# Tuning a minibinder against a cupin domain-containing protein

The target is a cupin domain-containing protein from Actinomycetota. The site lies toward its C-terminal end, where largely hydrophobic helices and neighboring loops face a 66-residue, three-helix binder.

Target sequence: MAELNQTIANSQTGQRMEFVELRPELLRIDSLNPPTPEREPTHVHPRQESGAEVISGALVFEVDGVERRLAAGESIAIPAGTPHRFWNPGEEDAHSVQFFRPALDIAAFFETYFELVRRGELNRKGELPLLRLAAMVPEFSDEIRPTSPPWPLVRAMTIVLGPVARRRGLEGRLAYRG

Starting binder: MARFRDLSEEQKQEVVRRARRVLLKGADDSDGSSEQMSEVLSVLRGLRPGASDDDIEAFSDYVRSQ

The two are predicted to dock like this:
């Protein structure tokens, strides 16, 4: 379970997170994002407002297909259910404070994802095996969903593969052990 | 070409069996995940061009009801 002041790191990208506020109504994350040539897939948070305030460096957010660059001192808030992604296109680390309101279990999602990175389950594009996704997606479907493939197809996949994932003992929630 | 919701029960079950075979092939390999999902989409889109979103939702609802 995620804890206040816990730090986690993505060993594949160098992204780091520290949970600096962790309450049911609000998660705040002190986040460091190194420059990366690859953009994350577009996603939604169905039940959470989310956003960032950039402290140093810069981040680019794509929200509903519209790009906005945030420099130091600038902030963004993204309504629940809005497709978005962000990345650091610059040459230096981006330092920001990000938030999720309400918190739900999104911190546990980040723990699980970063632990899967540490275990070597992701390919170079950051993709997981379908069996792991079949275990993981139902645990966090209220917190985060991809926009591609379409959500109904992802849900069908989890139902079809779920029994196989369970028989193999694949967990959908993992503690970060790094 | 027919919409998924207009298929017979036997035909719907055959689509599910095809989708299942696609999904299980290499399901423990991260490098194939996007291609497997795209292949399932192609199975559904082959039913009727231009109505893929409705077919995806009907397929999902059918799978959930089983």
């Amino acid at each position: 379970m995620a804890e206040l002041n816990q730090t986690i790191a993505n060993s594949q990208t160098g992204q780091r997170m520290e949970f600096v506020e962790l309450r049911p109504e609000l998660l705040r994350i002190d986040s460091l994002n190194p420059p990366t040539p690859e953009r994350e897939p577009t996603h939604v948070h169905p039940r959470q407002e989310s956003g960032a305030e950039v402290i140093s460096g810069a981040l680019v957010f794509e929200v509903d297909g519209v790009e906005r660059r945030l420099a130091a001192g600038e902030s963004i808030a993204i309504p629940a259910g809005t497709p978005h992604r962000f990345w650091n296109p610059g040459e230096e680390d981006a330092h920001s404070v990000q938030f999720f309101r309400p918190a739900l279990d999104i911190a546990a999602f980040f723990e699980t994802y970063f632990e899967l990175v540490r275990r070597g389950e992701l390919n170079r594009k950051g993709e997981l095996p379908l069996l792991r996704l079949a275990a993981m997606v139902p645990e966090f479907s209220d917190e985060i969903r991809p926009t591609s493939p379409p959500w109904p197809l992802v849900r069908a996949m989890t139902i079809v593969l779920g029994p196989v994932a369970r028989r193999r003992g694949l967990e959908g929630r993992l503690a970060y052990r790094g | 070409m027919a919409r998924f919701r207009d298929l017979s029960e036997e035909q719907k079950q055959e689509v599910v069996r095809r989708a299942r075979r696609v999904l299980l092939k290499g399901a423990d390999d991260s490098d194939g995940s996007s291609e497997q999902m795209s292949e399932v989409l192609s199975v559904l889109r082959g039913l009727r061009p231009g109505a893929s979103d409705d077919d995806i939702e009907a397929f999902s609802d059918y799978v959930r009801s089983q």

Every structure and outcome here is a computed prediction, not a lab measurement. Each design is compared with its parent, the best design so far. Residues numbered above 100 belong to the target, and the rest to the binder.

## Design 1

For M37L, S60L and R64A, the model expects binding to fall sharply. In helix 2, Met37 touches Leu130, Pro149, Leu153, Val154 and Met157; the shorter leucine misses Val154. In helix 3, Leu60 adds packing but cannot make serine's hydrogen bond to the Pro152 backbone, while Ala64 barely reaches Ile159. Ala27 also loses its backbone hydrogen bonds to Leu130 and Leu131.

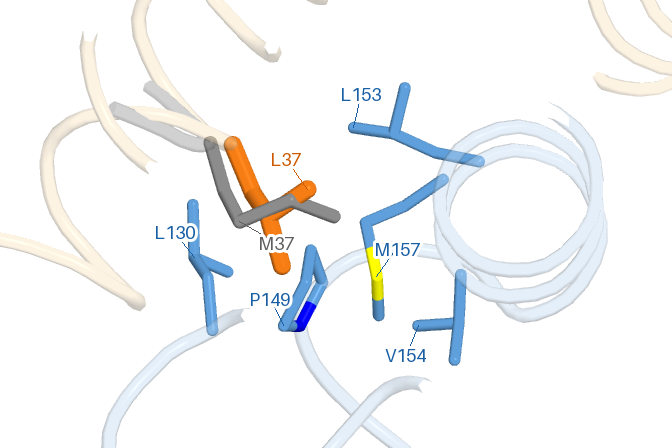
M37L beside Leu130, Pro149, Leu153, Val154 and Met157, with the old side chain gray, the new one orange and target residues blue. Dashes in these pictures mark polar contacts in a single prediction; a bond that most other predictions lack is treated as absent in the text.

## Design 2

With L23F, S34K and L44M in place, predicted binding is weaker than the parent's. Phe23 in helix 1 keeps leucine's partners, Met157, Val160 and Leu161. Lys34 turns a hydrogen bond with Glu127 into a salt bridge, and Met44 makes no steady contact. Phe59 leaves Leu153, but the contacts offer no clear explanation.

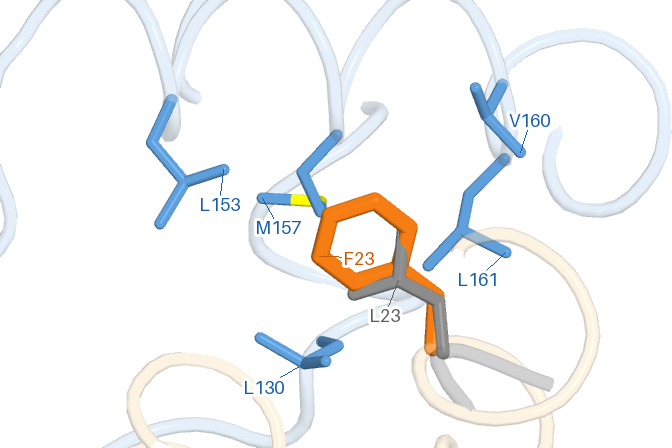
L23F among Leu153, Met157, Val160 and Leu161.

## Design 3

A27W, S30W and E57I are likely to be very detrimental to binding. No reliable complex emerges. In the parent, Ala27 sits against Leu131, loop residue Ser30 against Asn123, Leu128 and Pro129, and Glu57 against Pro152. Two tryptophans may simply be too bulky for such close quarters.

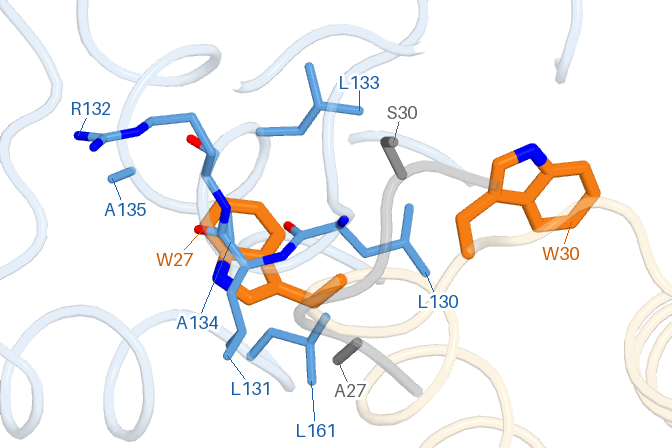
S30W and A27W laid onto the parent's pose, near Leu130, Leu131 and Leu161.

## Design 4

Prediction places L23A, S30Y and M37Q far below the parent, with no dependable binding geometry. Alanine removes most of the side chain covering Met157, Val160 and Leu161, glutamine brings an amide into Met37's hydrophobic surroundings, and tyrosine adds bulk beside Asn123. Any of these could be responsible.

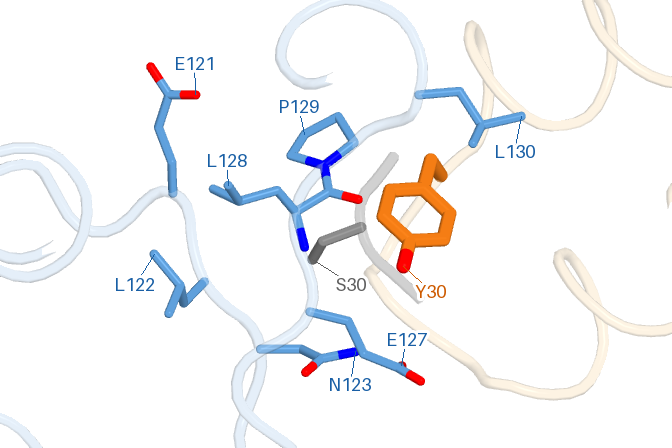
S30Y laid onto the parent's pose, near Asn123, Leu128 and Pro129.

## Design 5

D29P, L41A and I56M probably impair binding severely. Ala41 nearly lets go of Leu153, and Met56 exchanges Pro152 and Leu153 for Pro150, so Leu153 loses cover from both helices 2 and 3. Proline, a poor fit for most helical positions, may also disturb the end of helix 1, where Ala27 loses its hold on Leu130 and Leu131.

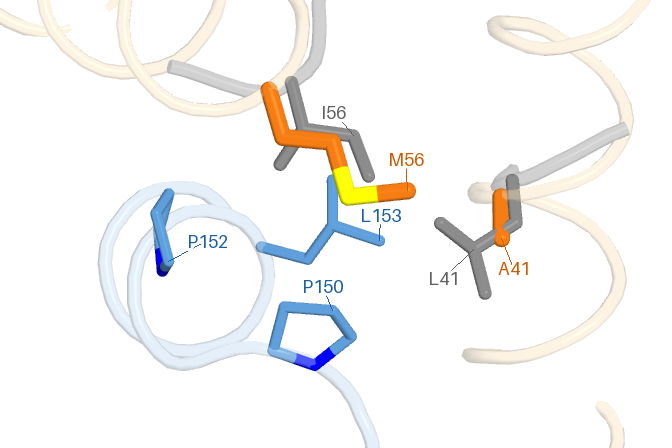
I56M and L41A around Pro150, Pro152 and Leu153.

## Design 6

For R20K, S30D and M37L, binding is expected to drop. Lys20 rests on Val160 as arginine does. Asp30 gives up serine's loop packing and its backbone hydrogen bond to Asn123, and Leu37 again misses Val154. Hydrogen bonds from Ala27 and Asp31 also go, and new ones to Glu127 apparently do not compensate.

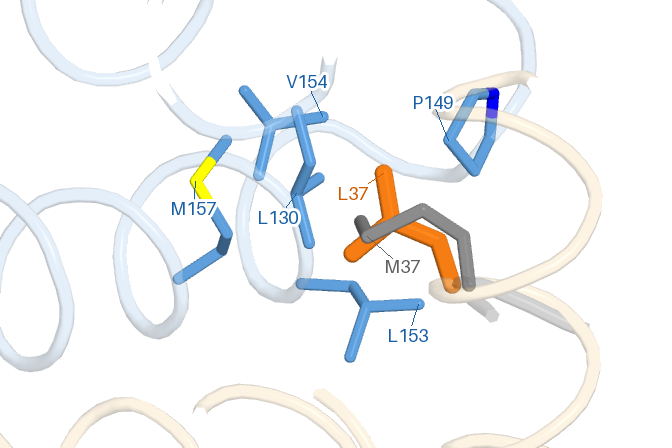
M37L facing Leu130, Pro149, Leu153, Val154 and Met157.

## Design 7

With R20M, L24V and L44F, predicted engagement is much poorer, and the binder cannot be placed with confidence. In the parent, Arg20 lies on Val160, Leu24 lies on Leu161, and Leu44 only grazes Leu153. Valine may be too short to reach, or phenylalanine may crowd the binder's own helices.

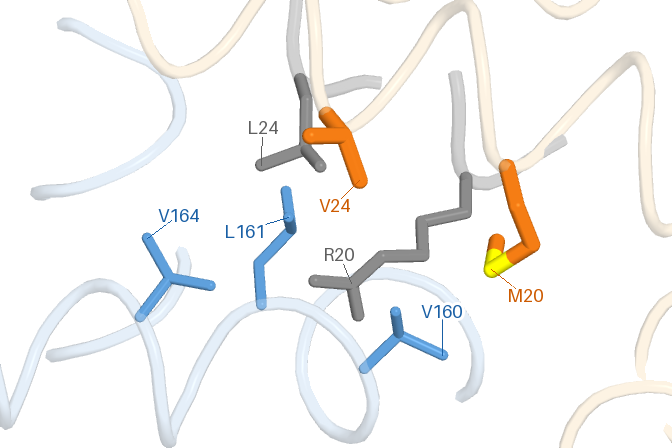
R20M and L24V near Val160, Leu161 and Val164.

## Design 8

L24F, Q36A and I56H are likely to benefit binding, and this design becomes the parent. Phe24 spreads from Leu161 onto Val160, and His56 adds Pro150 to Pro152 and Leu153, while Ala36 retains little contact with Leu130. Flat rings plausibly suit these aliphatic and proline surfaces.

Elsewhere, Leu44 settles on Leu153 and Glu57 pairs with Arg155. Ala27 shifts from Leu131 to Leu161 and loses its backbone hydrogen bonds, so these appear dispensable.

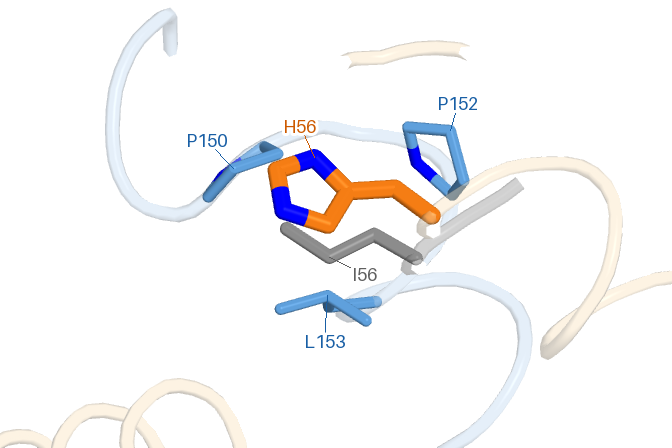
I56H against Pro150, Pro152 and Leu153.

## Design 9

S33L, M37L and R64A come out below the parent in predicted binding. In helix 2, Leu33 trades hydrogen bonds with Glu127 and the Leu128 backbone for packing on Leu133 and Pro149. Leu37 reaches Val154 this time but leaves Leu130, and Ala64 withdraws from Ile159. M37L has now featured in three setbacks, though never alone.

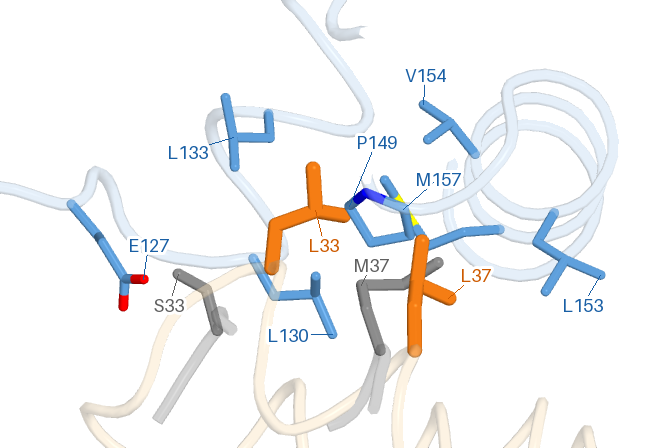
M37L and S33L near Glu127, Leu130, Leu133, Pro149 and Val154.

## Design 10

F24N, L41M and V63F probably weaken binding greatly, and no convincing complex forms. Asparagine replaces the ring covering Val160 and Leu161 with a small polar group. Methionine alters the contact with Leu153, and phenylalanine may overfill valine's place against Ala156 and Ile159.

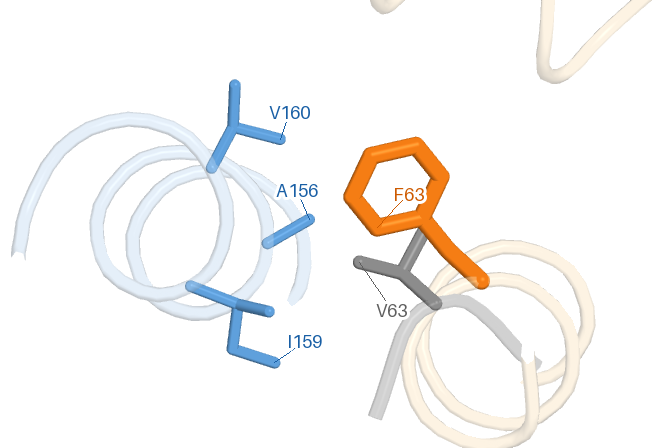
V63F beside Ala156, Ile159 and Val160.

## Design 11

For L23F, D31K and L41F, the model expects weaker binding. Phe23 again finds no new partners. Lys31 loses aspartate's backbone hydrogen bond to Asn123, and Ser33 stops packing on Leu130. Phe41 adds Pro149 and Pro150 to Leu153, so a wider reach alone does not ensure a better design.

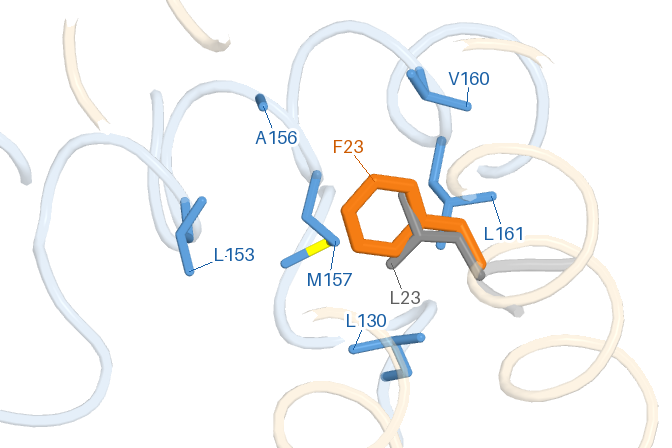
L23F near Ala156, Met157, Val160 and Leu161.

## Design 12

With R20L, F24L and H56I, the target is predicted to be held far less well. Leu20 and Leu24 only brush Val160 and Leu161, respectively, suggesting that helix 1 needs longer or broader side chains here. Ile56 keeps histidine's partners, but Leu44 leaves Leu153 and Ser60 loses a hydrogen bond to Arg155.

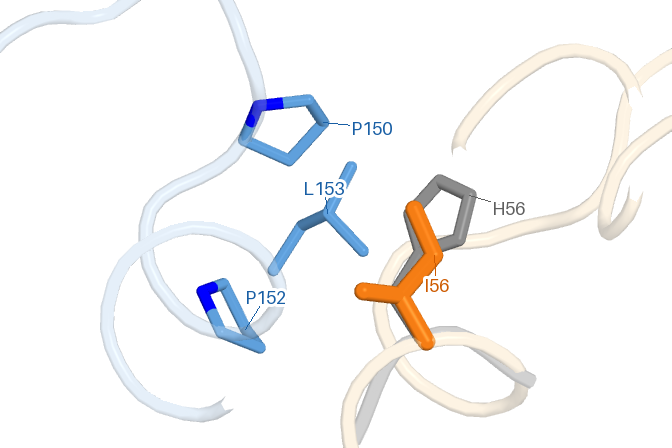
H56I beside Pro150, Pro152 and Leu153.

## Design 13

G26A, A27V and S33L are likely to strengthen binding, and all are carried into the new parent. Val27 spans Leu130, Leu131 and Leu161, where alanine packs only on Leu161. Leu33 swaps its polar contacts and Leu130 for Leu133 and Pro149. Ala26 hardly touches the target but may steady helix 1.

Asp61 gains a salt bridge with Arg155, while the Asp28–Arg168 and Ser34–Glu127 links disappear and Met37 leaves Leu130. Hydrophobic packing seems to outweigh these losses. S33L also appears in design 9, so its value may depend on its neighbors.

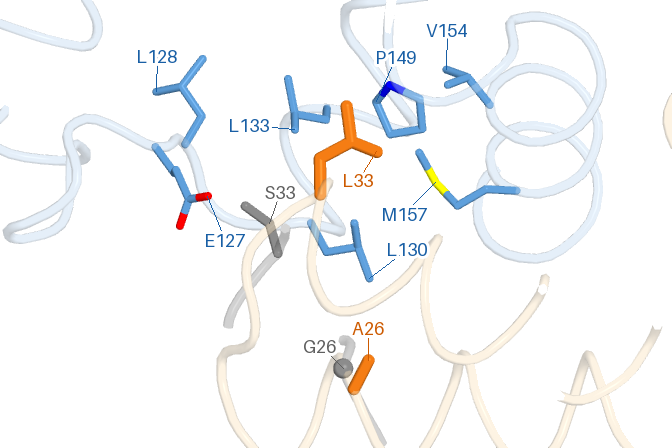
S33L and G26A near Glu127, Leu130, Leu133 and Pro149.

## Design 14

L23I, L33M and E57V are predicted to be about level with the parent, which is retained. Ile23 keeps Met157, Val160 and Leu161, and Met33 adds Val154. Val57 stays on Pro152 without glutamate's salt bridge to Arg155. That bridge seems expendable, unless the other mutations offset its loss.

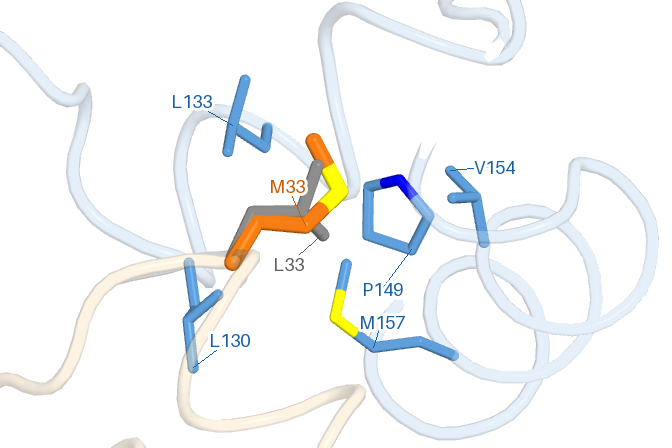
L33M beside Leu133, Pro149 and Val154.

## Design 15

V27E, D61T and V63T probably damage binding badly, leaving no trustworthy pose. Glu27 would bring a charge among Leu130, Leu131 and Leu161. Thr61 cannot form aspartate's salt bridge to Arg155, and Thr63 puts a hydroxyl where valine meets Ala156 and Ile159.

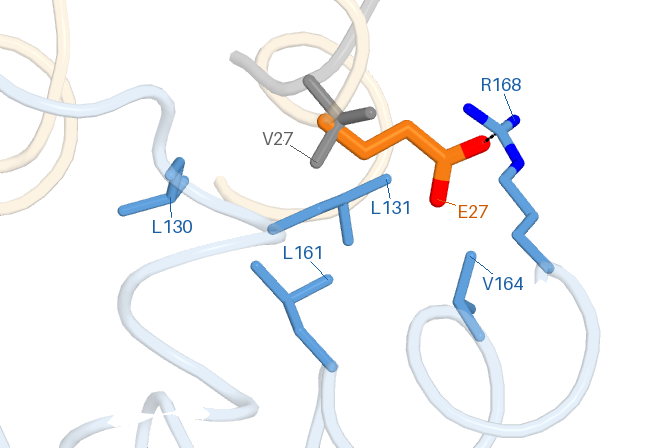
V27E near Leu130, Leu131, Leu161 and Arg168.

## What the target wants

Design 13 is the best overall, carrying L24F, G26A, A27V, S33L, Q36A and I56H. It is predicted to bind far better than the starting design, with a confidently modelled interface.

Final binder: MARFRDLSEEQKQEVVRRARRVLFKAVDDSDGLSEAMSEVLSVLRGLRPGASDDDHEAFSDYVRSQ

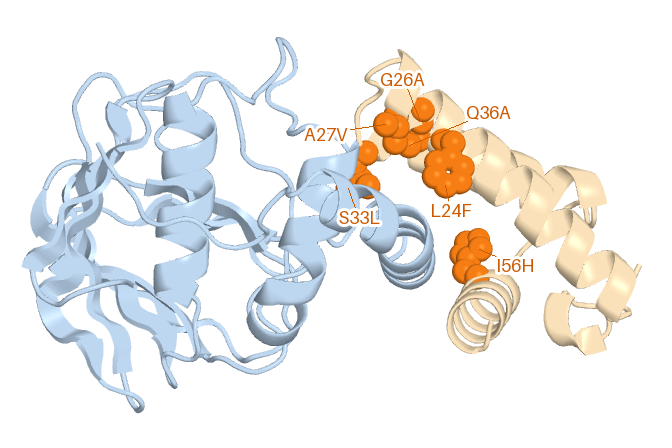
The final complex, with the target pale blue, the binder pale orange and side chains that differ from the start as orange spheres.

Because mutations always come in groups, individual preferences are inferences. On helix 1, the predictions favor Arg20 over Val160, leucine or isoleucine at 23 against Met157, Val160 and Leu161, Phe24 against Leu161 and Val164, and a compact hydrophobic Val27 among Leu130, Leu131 and Leu161.

On helix 2, they favor leucine or methionine at 33 for Leu133 and Pro149, Met37 across Pro149, Leu153 and Met157, and Leu41 on Leu153. On helix 3, His56 covers Pro150, Pro152 and Leu153, while Phe59 and Val63 pack around Ala156. Ser60 hydrogen-bonds to the Pro152 backbone and Arg155, Asp61 pairs with Arg155, and Arg64 lies on Ile159.

The predictions argue against polar side chains at 24, 27, 37 and 63, large rings at 23, 27, 30, 41 and 63, and trimming 23, 41 or 64 to alanine. Above all, they favor well-fitted hydrophobic packing, even at the cost of some peripheral hydrogen bonds.